User: The target is the ATP-dependent Clp protease adapter protein ClpS from Helicobacter pylori.

Target sequence: MKMHQIPTPTMSQVIMLNDSITTAEFMVSALRDFFDKPLEEAQKLMLSIHRDGDGVCGVYPYEIAIYKAVCVRDKARARFPLRLMVQEVK

Starting nanobody, numbered sequentially along the chain: EVQLVESGGGLVQPGGSLTLSCAASGFTFGIALMAWYRQAPGKKRELVAGISPRGVTEYADSVKGRFTISRDNAKNSVYLQMNSLRAEDTAVYYCAAILISPRIDELYDYWGQGTLVTVSS

This is the structural model for those sequences.
């Protein structure tokens, strides 16, 4: 009998990349709407992304992370070249 | 070369049903998030349904309960069963494959050419 192992969830972080076209207003709205950041936290994270080149938006199970990243990219696509990463943690 | 080929579009009356198919090649199908998008005239392209490699599905609110996405990994194919069709469902439907680059972890995608669905009374 194969031992049943409870699979460890694959946790992934969504990373937002800075660019020179995507507006601060859009980045803050995305952080609030898709990553549930309060306004002040979203503003601080946006500034950090601008300063550092990228920032972690949140950590989720893989399917949640990729769907969130896709939704943000879809909302941006007509106006902005915003790029996102989905990277396994741990 | 990556190819996504949609089929199954056509003219259908309100309340009718249609099944869209997408045949994929040129990439590792089993690791891709497969999705259907649609674009109606004068509107932005929108996600209709997605299905992860493990079968986890997501639907736009406007199609929940009426549309069902499925995949067949043995045939490298993804399907959209559309029931209870409405005039508002009229659009070009696109198959998409969404992937994560293994070297840089960036999100990227491939798109089909689209298949037209017209729901007309």
């Amino acid at each position: 009998m194969k031992m049943h192992q409870i699979p460890t969830p694959t946790m992934s972080q969504v990373i937002m990349l800075n660019d020179s076209i995507t507006t601060a207003e859009f980045m803050v709205s995305a952080l609030r709407d898709f990553f549930d950041k309060p306004l002040e936290e979203a503003q601080k994270l946006m500034l950090s992304i601008h300063r550092d080149g990228d920032g972690v938006c949140g950590v989720y199970p893989y399917e949640i992370a990729i769907y969130k990243a896709v939704c943000v990219r879809d909302k941006a696509r007509a106006r902005f070249p915003l790029r996102l990463m989905v990277q396994e943690v741990k | 070369e990556v190819q996504l080929v949609e089929s199954g579009g056509g003219l259908v009356q309100p309340g009718g049903s249609l099944t869209l198919s997408c045949a994929a090649s040129g990439f590792t199908f089993g690791i891709a998030l497969m999705a259907w998008y649609r674009q109606a005239p004068g509107k932005k392209r929108e996600l209709v349904a997605g299905i992860s490699p493990r079968g986890v599905t997501e639907y736009a609110d406007s199609v929940k309960g009426r549309f069902t996405i499925s995949r067949d990994n043995a045939k490298n194919s993804v399907y959209l069963q559309m029931n209870s069709l409405r005039a508002e469902d009229t659009a070009v439907y696109y198959c998409a494959a969404i992937l994560i680059s293994p070297r840089i972890d960036e999100l990227y995608d491939y798109w089909g050419q689209g298949t037209l669905v017209t729901v007309s009374s």

Model: Every structure and outcome here is a computed prediction, with no binding measurements behind it.

User: What does D105G in the binder's CDR3 do?

Model: Predicted affinity is about the same, so the starting design remains the incumbent. D105 rests against target M85 and Q87 and hydrogen bonds to Q87. Glycine gives up those contacts but keeps the backbone hydrogen bond with target V86, which needs no side chain.

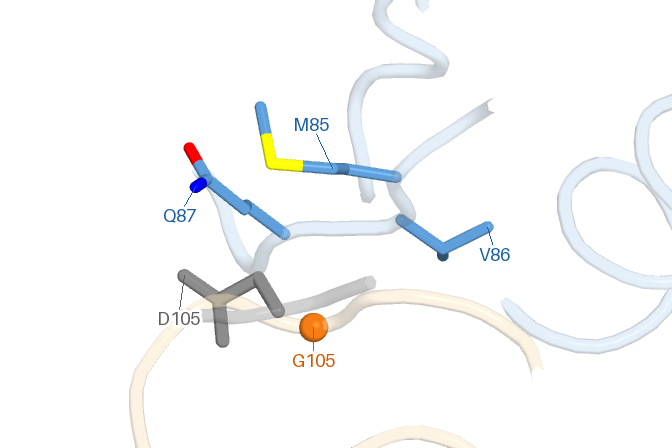
D105G beside target M85, V86 and Q87, with the old side chain in gray, the new residue in orange and target residues in blue. The close-ups each come from a single predicted structure, whose polar contacts are dashed; only those that persist from model to model count as bonds in the text.

User: And I100L, in the same loop?

Model: This mutant ties with the incumbent in silico and is not kept. Leucine touches target I66 and V86 just as isoleucine does, suggesting that this hydrophobic patch accepts either branching pattern.

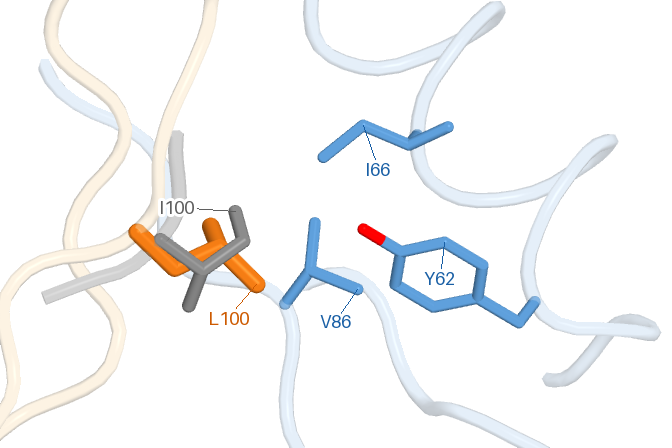
I100L with target Y62, I66 and V86.

User: What about I100W together with E106N?

Model: That mutant is a far poorer predicted binder and is dropped. In the incumbent, I100 meets target I66 and V86, while E106 touches target L17 and forms a salt bridge with R83. The mutant cannot be placed reliably, so its contacts are unknown. Tryptophan may be too bulky, and asparagine lacks the charge for a salt bridge, but neither substitution can be blamed separately.

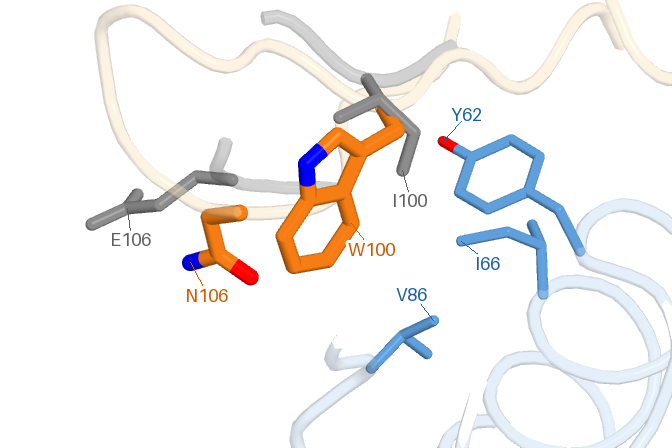
I100W and E106N, with the old binder laid onto the new pose, near target Y62, I66 and V86.

User: How does D109Q in CDR3 fare?

Model: Predicted affinity is far lower, and the incumbent stays. D109 forms salt bridges with R73 and R77 on a target helix. Glutamine is longer and neutral, so it plausibly leaves those arginines without a good partner. That is an inference, since the mutant's binding position is too uncertain to interpret.

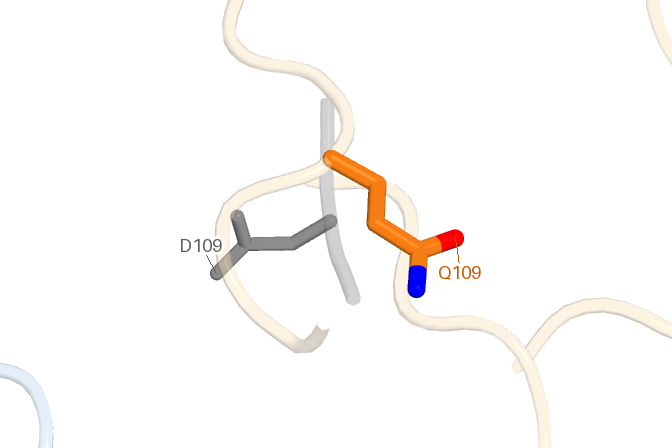
D109Q, with the old binder laid onto the new pose and no target residue near enough to draw.

User: What happens with E58F in CDR2?

Model: The score puts it about level with the incumbent, which stays. E58 lies against target Y67, and phenylalanine reaches both Y67 and E63. Binder L47 also gains contact with Y67, but L33 loses it, and the backbones of G50 and I51 lose their hydrogen bonds to that tyrosine. The gains and losses may cancel.

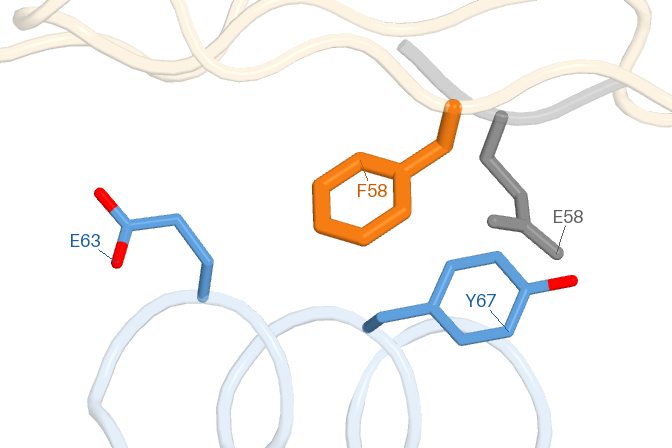
E58F with target E63 and Y67.

User: What does D105N do?

Model: It underperforms in silico and is set aside. Asparagine keeps the contacts with target M85 and Q87 and the backbone bond to V86, but loses the hydrogen bond to Q87. Binder E106 also leaves target L17 to lean on R83, and binder L107 parts from target R73. Glycine loses the Q87 bond without penalty, so these neighboring shifts may matter more than the bond or the charge.

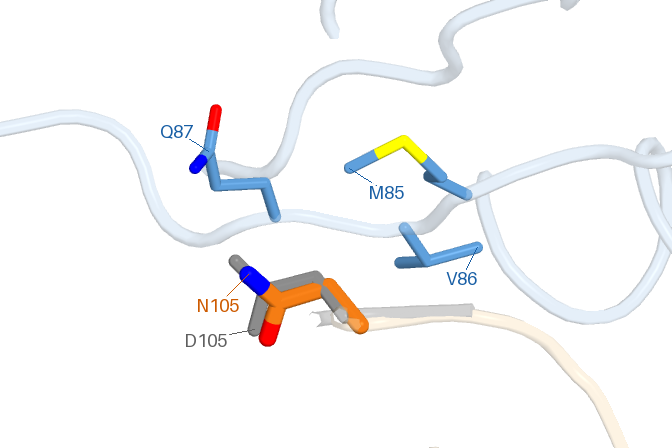
D105N with target M85, V86 and Q87.

User: And E58K combined with D105G?

Model: This is a better predicted binder, and it becomes the incumbent with both substitutions. Lysine touches target Y67 as glutamate does. G105 keeps only the backbone bond to target V86, while binder I104 now meets target M85 and bonds to Q87 through its backbone. Since D105G alone is neutral, the gain seems to need K58, by itself or together with glycine. A positive charge may suit the surroundings of target E63, though no salt bridge appears.

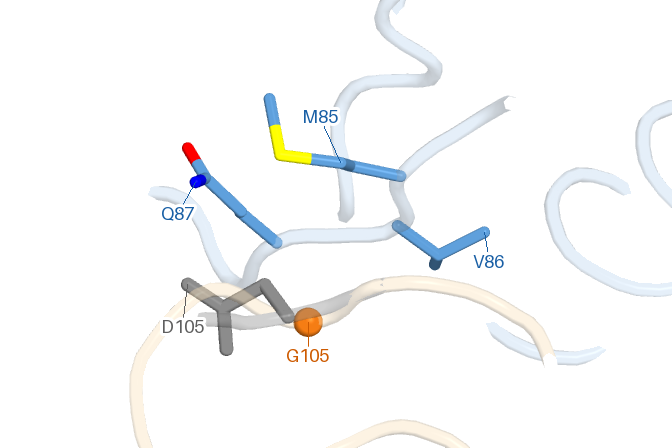
D105G with target M85, V86 and Q87.

User: On that background, what does E106W do?

Model: Predicted affinity hardly moves, so the substitution is not kept. Glutamate touches target R83 and pairs with its charge, whereas tryptophan spreads across target L17, R83 and M85. The added nonpolar contact may just offset losing both the salt bridge and binder I104's contact with M85.

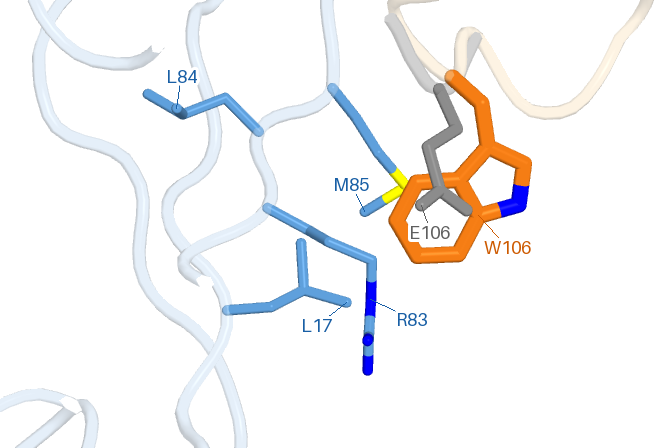
E106W with target L17, R83, L84 and M85.

User: How about K58I?

Model: It is inferior by the score, and lysine stays. Isoleucine still meets target Y67 and also reaches M1 and M3 at the target's N-terminus, while binder L107 loses target R73. Chain ends are often mobile, so the added contacts may be worth little. The result fits a preference for positive charge over hydrophobic surface at position 58.

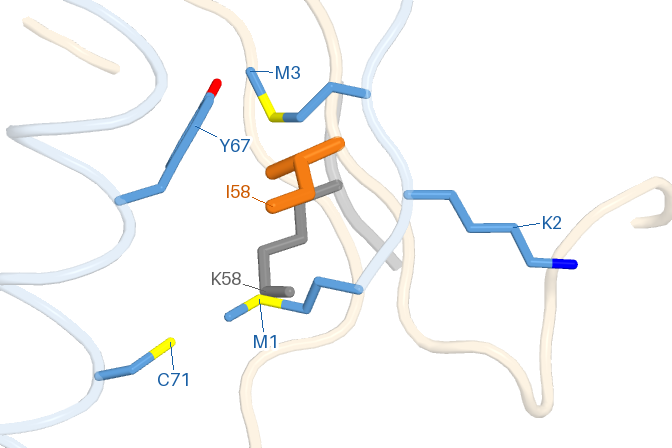
K58I with target M1, K2, M3, Y67 and C71.

User: What about E106M?

Model: It slightly outperforms the incumbent in silico and replaces it. Methionine trades the salt bridge with target R83 for nonpolar contact across L17, R83 and M85. Tryptophan reaches the same residues, but methionine costs no contacts elsewhere, perhaps because a slender, flexible chain settles more easily against these strands.

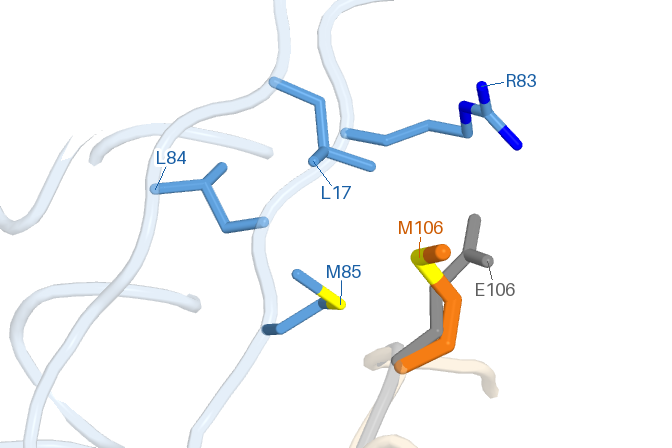
E106M with target L17, R83, L84 and M85.

User: What does G50I in CDR2 do?

Model: Predicted affinity is lower, so glycine is retained. The G50 backbone hydrogen bonds to target Y67, and isoleucine replaces that bond with side-chain contact to Y67 and V70. Binder I51 also loses its bond to Y67, L33 its contact with that ring, and S52 its bond to target E63. A branched side chain probably crowds this closely fitted region.

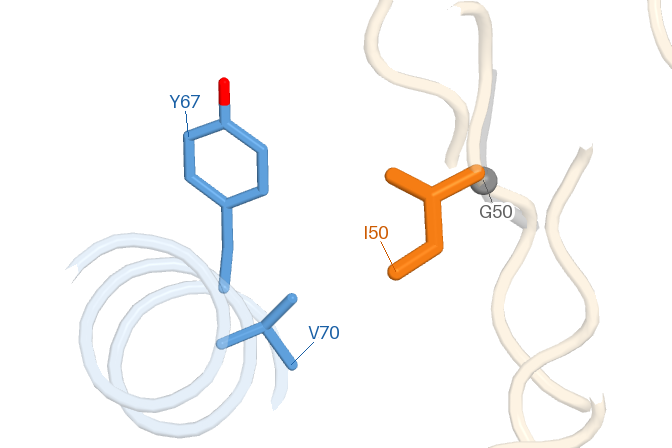
G50I with target Y67 and V70.

User: And I100L with M106D?

Model: The pair makes a comparable predicted binder and is not carried forward. In the incumbent, I100 touches target Y62 and V86, and leucine adds I66. Aspartate exchanges methionine's spread over target L17, R83 and M85 for a salt bridge with R83. Binder L107 loses contact with target I66 and R73, along with its backbone bond to L84. The contacts do not clearly explain why this costs so little.

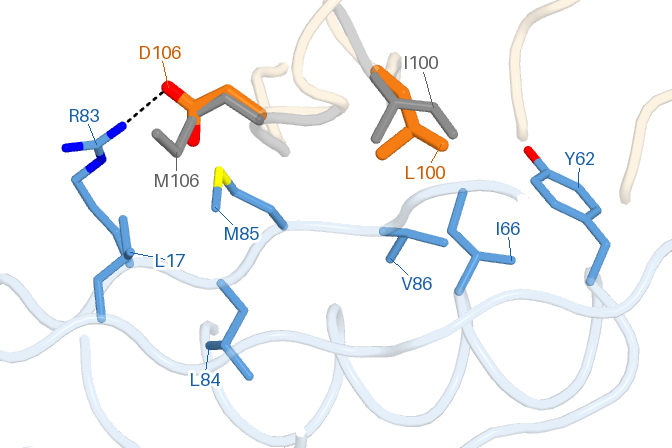
I100L and M106D with target L17, Y62, I66 and R83 through V86.

User: How does I98Y in CDR3 compare?

Model: It is slightly superior by the score and becomes the incumbent. Tyrosine preserves isoleucine's contact with target V70 and adds a hydrogen bond to R77. A ring with a polar tip seems to suit this helix, where a hydrophobic surface borders charged residues. Contacts also shift in CDR2, so the new bond may not be the whole reason.

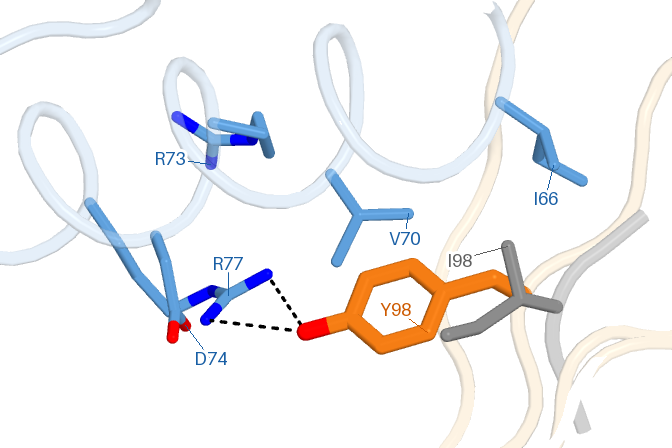
I98Y with target I66, V70, R73, D74 and R77.

User: What about I104F plus M106D?

Model: Predicted affinity is essentially unchanged, and the incumbent holds. Phenylalanine keeps the bond that I104 makes to target Q87, as expected for a backbone interaction. Aspartate retains methionine's contact with target M85 but loses L17 and R83, with no salt bridge this time. Why the smaller footprint goes unpenalized is unclear.

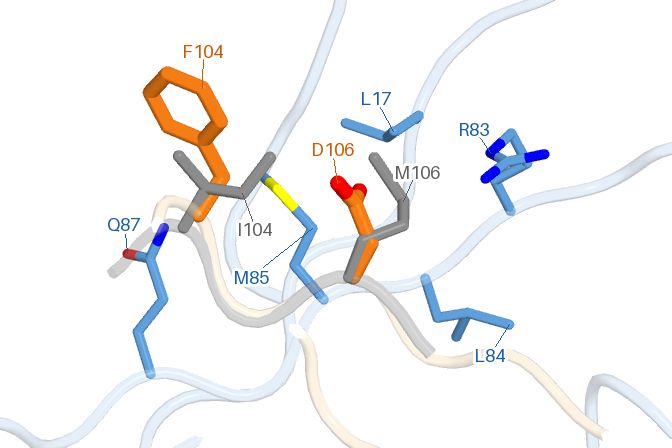
I104F and M106D with target L17, R83, L84, M85 and Q87.

User: What happens with Y98N and D109Y together?

Model: The mutant is a slightly poorer predicted binder and is not kept. N98 still touches target V70, but hydrogen bonds to R73 instead of R77. Y109 lies against target R73, giving up aspartate's salt bridge with R77, and binder R45 comes close to the like charge of R77. The penalty is much milder than for D109Q on the starting design, perhaps because both new residues engage R73. An acid at 109 therefore looks useful without being indispensable.

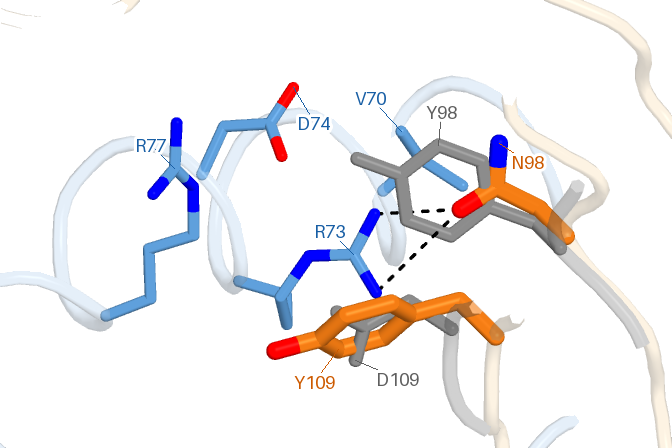
Y98N and D109Y with target V70, R73, D74 and R77.

User: And Y98I with I104F?

Model: This mutant underperforms in silico, leaving the incumbent in place. Isoleucine keeps contact with target V70 but loses the hydrogen bond to R77, while F104 preserves the backbone bond to target Q87. Elsewhere, binder I100 leaves target I66, and binder R54 gains a salt bridge with target E63. The decline agrees with the earlier edge for tyrosine at 98, though F104 may contribute too.

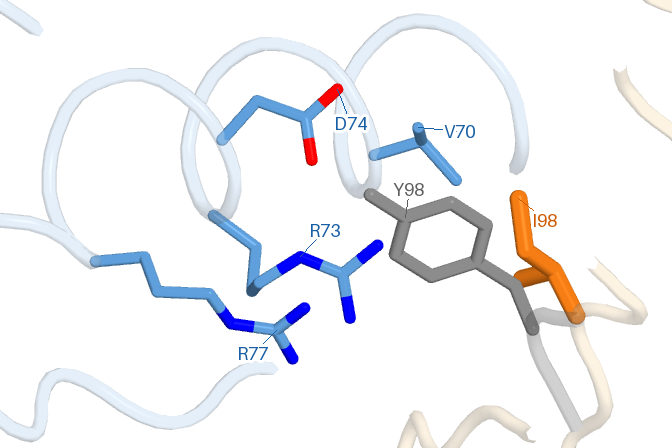
Y98I with target V70, R73, D74 and R77.

User: Which design ranks highest overall?

Model: The incumbent carrying E58K, I98Y, D105G and E106M does, and its predicted affinity is far higher than that of the starting design. Its interface is modelled with confidence.

Final sequence: EVQLVESGGGLVQPGGSLTLSCAASGFTFGIALMAWYRQAPGKKRELVAGISPRGVTKYADSVKGRFTISRDNAKNSVYLQMNSLRAEDTAVYYCAAYLISPRIGMLYDYWGQGTLVTVSS

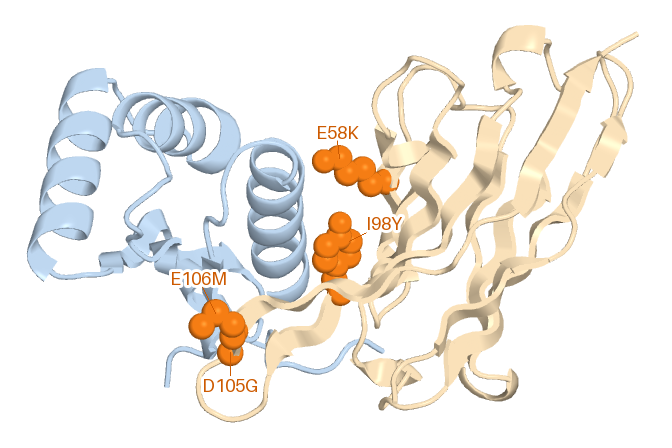
The whole final complex, with the target in pale blue, the binder in pale orange and the side chains that differ from the start as orange spheres.

User: What does this target want from a binder?

Model: The predictions favor a CDR3 that lies along the target's strand, with the backbones of binder I104, G105 and L107 bonding to target Q87, V86 and L84. Glycine suffices at 105. Aliphatic side chains cover the adjoining surface: isoleucine or leucine at 100 against target I66 and V86, and L107 against target A69, V70 and R73. At 106, methionine has a small edge, though tryptophan and acidic residues are tolerated.

On the helix, the predictions favor partners for the target's arginines, with binder D109 and Y98 both engaging R77. Framework W111 rests on that same arginine, and framework Y37 bonds to target D74. Around target Y67, the preference is for lysine at 58 and glycine at 50, with the CDR2 backbone close enough to bond to the tyrosine.

The substitutions to avoid, by these predictions, are isoleucine at 50 or in place of K58, asparagine at 105, the pairing of Y98I with I104F, and above all D109Q and the combination of I100W with E106N.